Side-chain swaps in a nanobody against a Salmonella FaeA-like protein

Our target is a FaeA-like family protein from Salmonella enterica, or possibly one domain of it: MTSEQADIRRPEAGNIVAFMRTRVAAEGPVVFRSREIADATGLTIYQVHFWLMSLRTAGVVEKVNAGRGRPGVWVLK

Our binder is a nanobody of 115 residues, and it starts out like this: QLQLVESGGGLVQAGGSMRLSCAASRNILVYNVGWHRQAPGKQRELVAKIFFTGTNYADSVKGRFTISRDNTKNTVYLQMNSLKVEDTAVYYCAAGIDNLSEPYWGQGTQVTVSS

Backbone model:
Amino acid sequence: MTSEQADIRRPEAGNIVAFMRTRVAAEGPVVFRSREIADATGLTIYQVHFWLMSLRTAGVVEKVNAGRGRPGVWVLK
Amino acid sequence: QLQLVESGGGLVQAGGSMRLSCAASRNILVYNVGWHRQAPGKQRELVAKIFFTGTNYADSVKGRFTISRDNTKNTVYLQMNSLKVEDTAVYYCAAGIDNLSEPYWGQGTQVTVSS
């Protein structure tokens, strides 16, 4: 089995992290919805979810549940 | 509340150049910013957009218009070169976090290209 974890050194993951860090630097700790990450990075919502899951596995981000039945949001660790 | 003020419009001869400015009341880097235009009797159309990782342009302006930003001045620019009469319109800047929410709009600036 090849590793199923995406290589987070890829530009897509790097761009997501750079965007999140820039937003936190400008506005302090905030939560992120996948849509705003997609629109800021030019990635599809599916690409964003894919890379966020890989970044979560690597300990770079966390998914925070917004309550039962609500979409989760993401935070930079 | 984000406020946007456009400036730089006016009258210009065909073949000329003009730069529009969109000054924002707070940090613009975290917004996706677009220039839209509306000619008389036509629907408003996106001309150029700048987001965190890149830019997009309408086909009708590629190679002639350049969107850029200066984060130290909270300002987004539209450099318009090789202007054509067809570029005559009111130009609006719009800023948003995502495409599902209504963006913030400026009041618009008139660009008139004479032959």
């Amino acid at each position: 089995m090849t590793s199923e974890q995406a290589d987070i050194r890829r530009p897509e993951a790097g761009n997501i992290v750079a965007f999140m860090r820039t937003r936190v630097a400008a506005e302090g700790p905030v939560v992120f919805r996948s849509r705003e990450i997609a629109d800021a990075t030019g990635l599809t919502i599916y690409q964003v979810h894919f890379w966020l899951m890989s970044l979560r596995t690597a300990g770079v981000v966390e998914k925070v549940n917004a309550g039962r039945g609500r979409p989760g949001v993401w935070v930079l660790k | 509340q984000l406020q946007l003020v456009e400036s730089g419009g006016g009258l210009v001869q065909a073949g000329g150049s003009m730069r529009l400015s969109c000054a924002a009341s707070r940090n613009i880097l975290v917004y996706n910013v677009g220039w839209h235009r509306q000619a008389p009797g036509k629907q408003r159309e996106l001309v150029a957009k700048i987001f965190f990782t890149g830019t997009n342009y309408a086909d009708s302006v590629k190679g002639r218009f350049t969107i850029s930003r200066d984060n130290t001045k909270n300002t987004v620019y539209l450099q318009m070169n090789s202007l054509k009469v067809e570029d005559t319109a009111v130009y609006y800047c719009a800023a948003g976090i995502d495409n599902l929410s209504e963006p913030y709009w400026g009041q618009g600036t008139q660009v008139t290209v004479s032959s």

Residues are numbered straight along each chain, with no antibody numbering scheme. Every structure and outcome here is computed rather than measured, so real binding may differ.

The site is largely helical. On the target, A18, F19, T22 and A40 offer a mostly nonpolar patch, and beside it lies the charged group of R35, E36 and D39. The binder's CDR2 covers the patch, CDR1 reaches target T22 and R23, and CDR3 faces the charges. Each step makes a swap in the best design so far, which we call the incumbent.

We begin with F52V, in CDR2. Per the model, it probably impairs recognition of the target severely. The phenylalanine lies against target A18, F19, T22 and A40, and its backbone hydrogen-bonds to that of A40. With valine, the binder cannot be placed reliably. Valine is nonpolar too, but presumably lacks the reach to cover this patch.

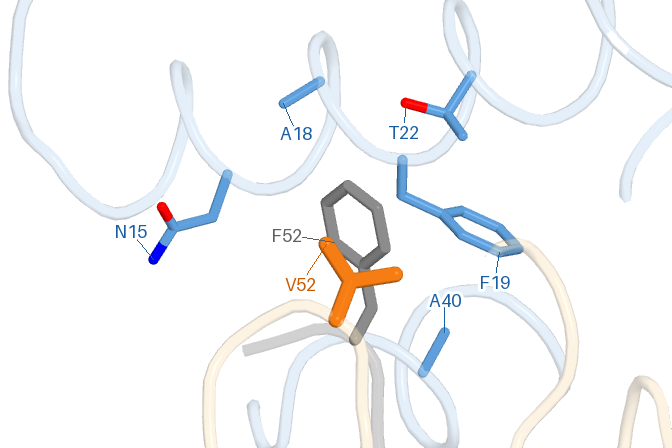
F52V, with the old side chain in gray, the new one in orange, and target N15, A18, F19, T22 and A40 in blue. Only one of the repeated predictions is pictured each time, with dashes for its possible hydrogen bonds; the text follows the consensus of the predictions, so the two can differ.

Carrying F51R, one position earlier, the nanobody is predicted to be a far weaker binder than the incumbent. This phenylalanine rests on target A40 and T41, while the arginine variant finds no dependable binding position. A flexible, charged side chain is probably a poor substitute for a ring against these small, uncharged residues.

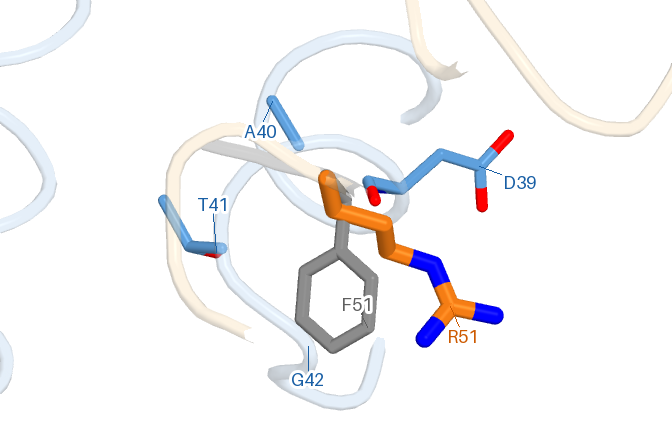
F51R, laid onto the earlier design's pose, with target D39, A40, T41 and G42.

In CDR3, the D98L mutation is expected to compromise affinity badly. The aspartate touches target R35 and E36 and sits near the negative charge of D39. Leucine would remove that repulsion, yet it yields no convincing complex. One reading is that a greasy side chain is out of place among these charges, which include the positive R35.

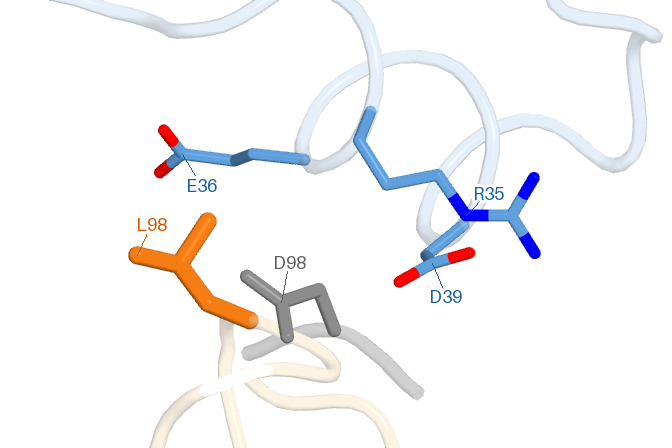
D98L beside target R35, E36 and D39.

What the neighbouring swap N99H does to predicted binding is improve it. The asparagine lies against target D39 and makes a backbone hydrogen bond with it. Histidine keeps both interactions, adds a further hydrogen bond to D39 and reaches target R35. Its ring can donate a hydrogen bond to a carboxylate while offering a flat face to an arginine, which may account for the gain. The N99H design becomes the incumbent.

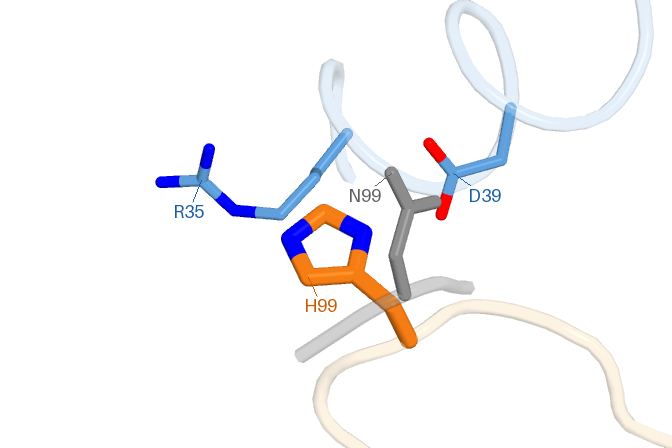
N99H beside target R35 and D39.

Moving to CDR1, the N32F form of the binder grips the target far less tightly in the model. The asparagine only grazes target D39 and A40, and with phenylalanine the placement of the binder becomes uncertain. Light contact need not mean spare room: a ring here may crowd the interface or disturb the binder's own loops.

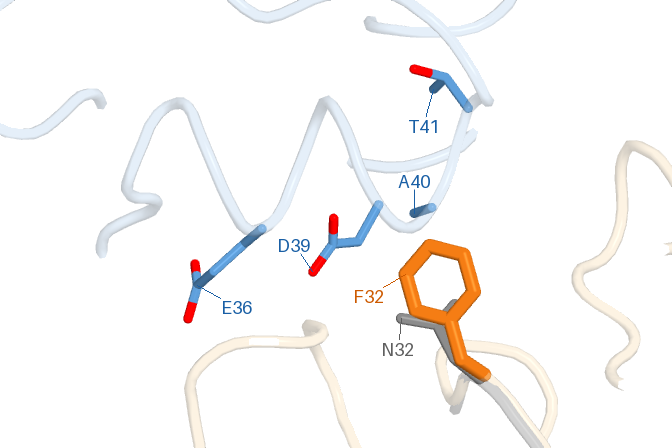
N32F, laid onto the earlier design's pose, with target E36, D39, A40 and T41.

Per the model, D98N probably does great harm to recognition. In this incumbent the aspartate leans on target E36, although both are negative. Asparagine has nearly the same shape and keeps that contact without the repulsion, so the contacts do not explain the loss.

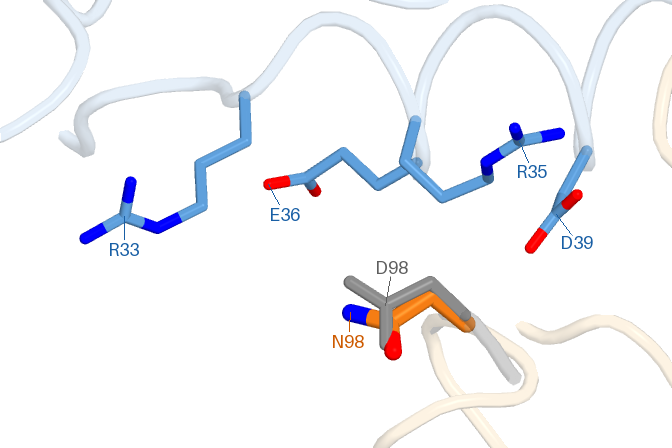
D98N among target R33, R35, E36 and D39.

With Y31H in CDR1, we have what is predicted to be a much weaker binder. The tyrosine hydrogen-bonds to target E27, whereas the histidine variant has no trustworthy fit. Histidine can form hydrogen bonds too, but it is shorter and may miss the glutamate, or it may support the loop less well.

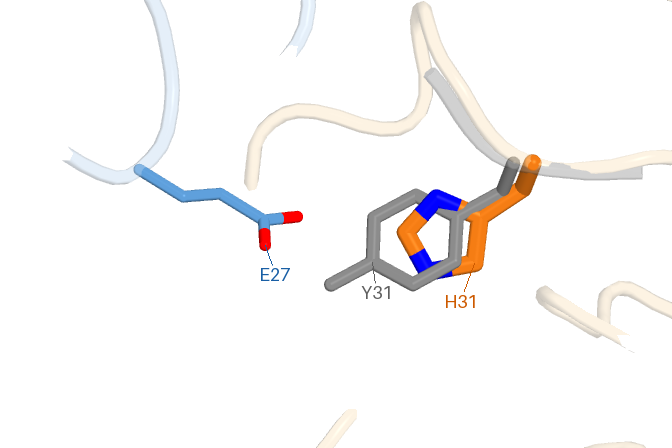
Y31H beside target E27.

Back in CDR3, the H99T mutation leaves computed affinity about where it is. Threonine gives up the histidine's close packing against target R35 and D39, but retains the hydrogen bonding to D39, including the bond that asparagine lacks. This suggests that the added hydrogen bond matters more than the ring. The incumbent keeps H99.

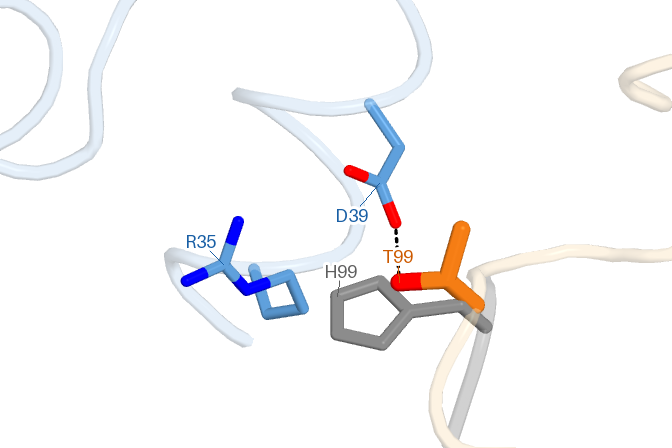
H99T beside target R35 and D39.

The modelled effect of I97L, also in CDR3, is to improve binding. Isoleucine only brushes target R23 and E36, while leucine settles against both, and binder D98 regains a contact with target R35 that it has in the starting design. Leucine is the same size as isoleucine but branches farther from the backbone, which plausibly suits the hydrocarbon stems of these long, charged residues. The incumbent is now N99H+I97L.

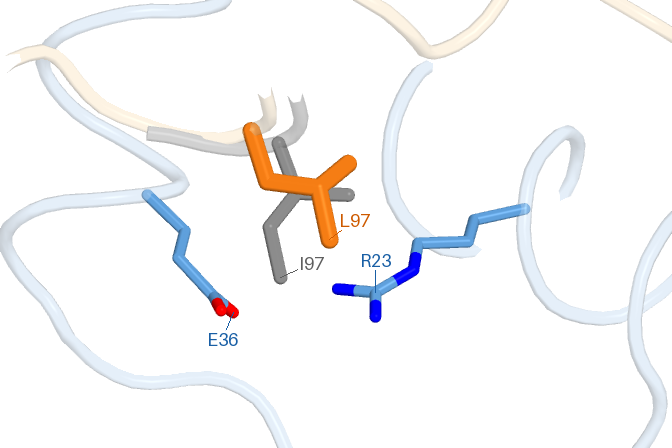
I97L beside target R23 and E36.

The N32Y form is predicted to hold the target much more loosely. The asparagine's glancing contact with target D39 and A40 gives way to a complex too uncertain to read. Tyrosine fares like phenylalanine despite its hydroxyl, which points to bulk as a likely problem for both.

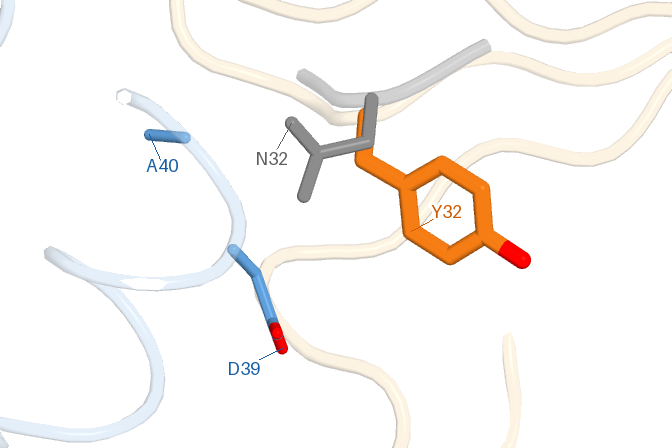
N32Y beside target D39 and A40.

Now D98N is made with L97 next door. Per the model, it probably impairs recognition severely. Here the aspartate presses against target R35 and E36, close to the negative charges of E36 and D39, whereas asparagine only skims these residues. Perhaps attraction to R35 holds the loop in place and outweighs the repulsion, though that contact is absent in the earlier background, where the same swap also loses.

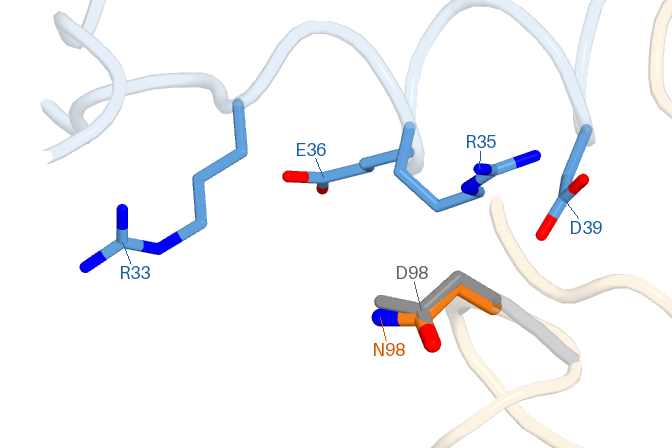
D98N in the L97 background, among target R33, R35, E36 and D39.

Carrying D98E, the nanobody is expected to be a far weaker binder than the incumbent. The aspartate's contacts with target R35 and E36 are replaced by no clear arrangement at all. Glutamate keeps the charge and adds a methylene group, so charge alone appears insufficient, and the reach of the side chain probably matters too.

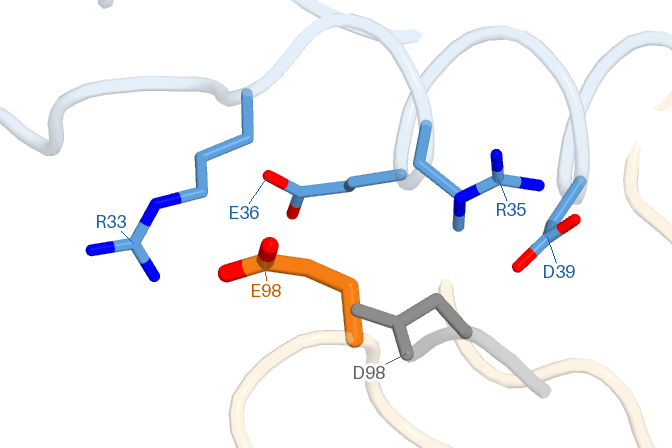
D98E among target R33, R35, E36 and D39.

Returning to CDR2, the F52H mutation sharply compromises predicted affinity. Where phenylalanine covers target A18, F19, T22 and A40, histidine leaves the model unsure how the proteins meet. Histidine keeps a ring, but a smaller and more polar one. Taken with valine, it suggests that this patch needs both size and nonpolar character.

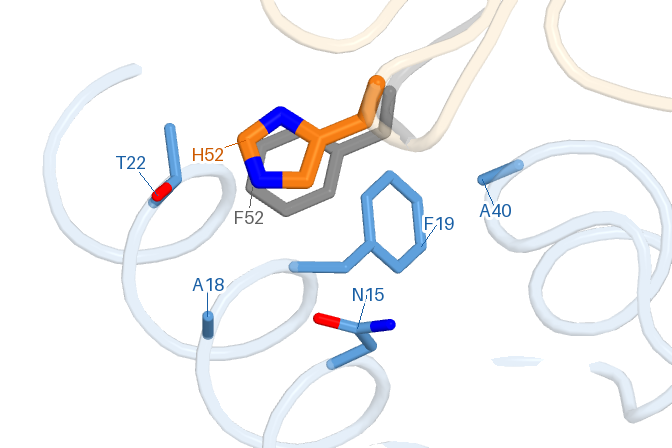
F52H, laid onto the earlier design's pose, with target N15, A18, F19, T22 and A40.

What D98K does to modelled binding is reduce it greatly. The aspartate sits near target E36 and D39, so a positive charge looks attractive on paper, yet lysine gives no credible docking. It would also face target R35, and it is much longer than the residue it replaces. Either feature could be responsible.

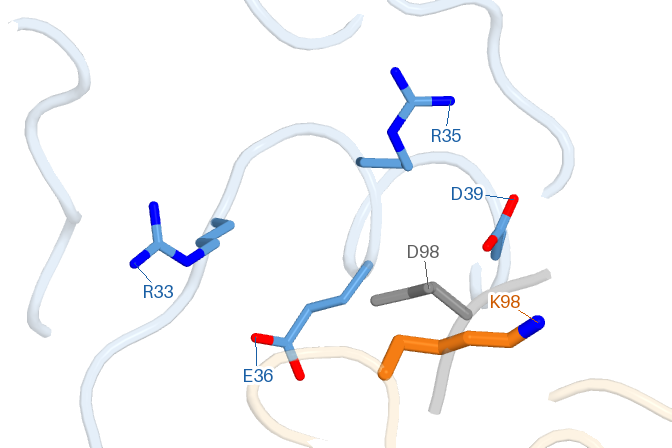
D98K among target R33, R35, E36 and D39.

Farther along CDR3, the L100Y form has a far looser predicted grip. Leucine and tyrosine both lie against target R35, so the local contact does not explain it. Elsewhere, binder N27 loses its contact with target A26, and binder D98 is no longer near the charge of target E36. The larger ring may shift how the whole binder sits.

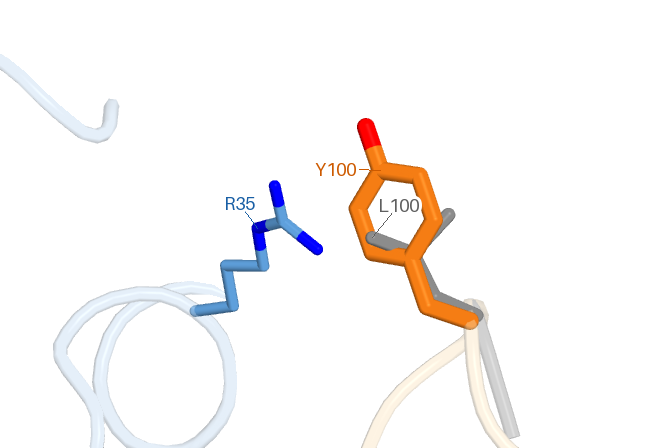
L100Y beside target R35.

Per the model, N27D in CDR1 probably weakens recognition a great deal. Asparagine rests against target A26, but aspartate hardly reaches it, and binder D98 again moves away from the charge of target E36. Since the shape changes so little, the new charge is the likely cause, perhaps through repulsion from target E27.

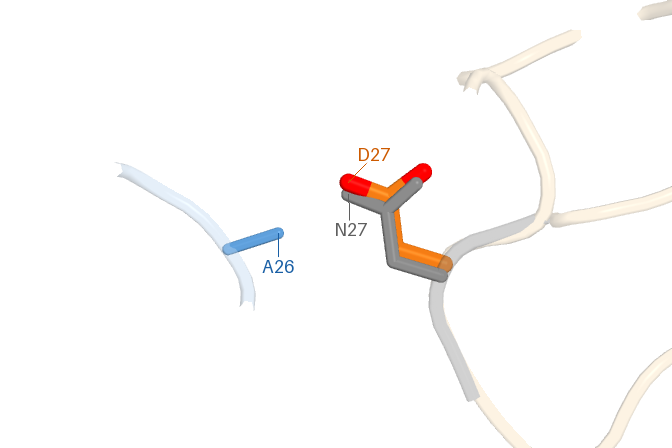
N27D beside target A26.

With T53L in CDR2, the design is predicted to be a weaker binder than the incumbent, though the drop is less steep than the other losses. Both side chains touch target N15 and T41, and the backbone hydrogen bond with target A40 survives. Leucine has no hydroxyl, however, and the hydrogen bond to the backbone of T41 disappears. Binder F51 also comes off target A40. These losses seem to outweigh a hydrogen bond regained between binder Y31 and target E27.

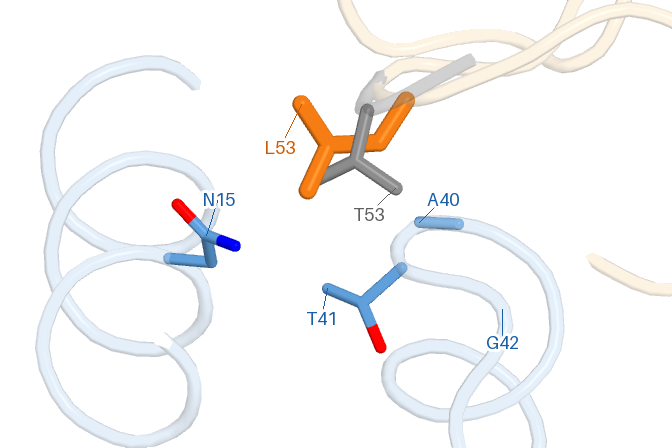
T53L beside target N15, A40, T41 and G42.

The best design overall is therefore N99H+I97L. It is predicted to bind better than the start, with moderate confidence in the modelled interface. Here is its sequence: QLQLVESGGGLVQAGGSMRLSCAASRNILVYNVGWHRQAPGKQRELVAKIFFTGTNYADSVKGRFTISRDNTKNTVYLQMNSLKVEDTAVYYCAAGLDHLSEPYWGQGTQVTVSS

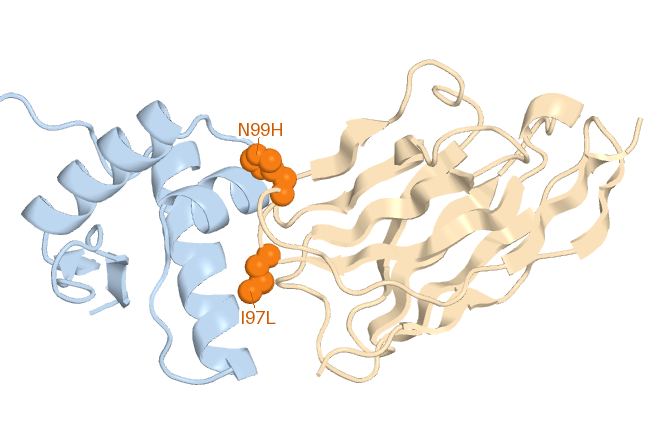
The whole final complex, with the target in pale blue, the binder in pale orange, and the side chains changed by N99H+I97L as orange spheres.

So what does this target want from a binder? On its nonpolar patch, the predictions favor a large hydrophobic ring at binder position 52, flanked by F51 and by T53, whose hydroxyl can bond to the target backbone. Backbone hydrogen bonds tie this loop to target A40. On the charged side, they favor leucine at binder position 97, against target R23 and E36, and a side chain at 99 that hydrogen-bonds to target D39, with histidine and threonine doing about equally well. Binder position 98 prefers aspartate to leucine, asparagine, glutamate and lysine, despite the acidic residues nearby.

Around those contacts, the predictions favor keeping binder N27, Y31, N32 and L100. Binder L29 and V30 also touch the target, but their preferences are untested. The changes to avoid, by the same predictions, are smaller or more polar residues in place of the CDR2 phenylalanines, leucine at 53, a negative charge at 27, histidine at 31, and bulky aromatic rings at 32 or 100.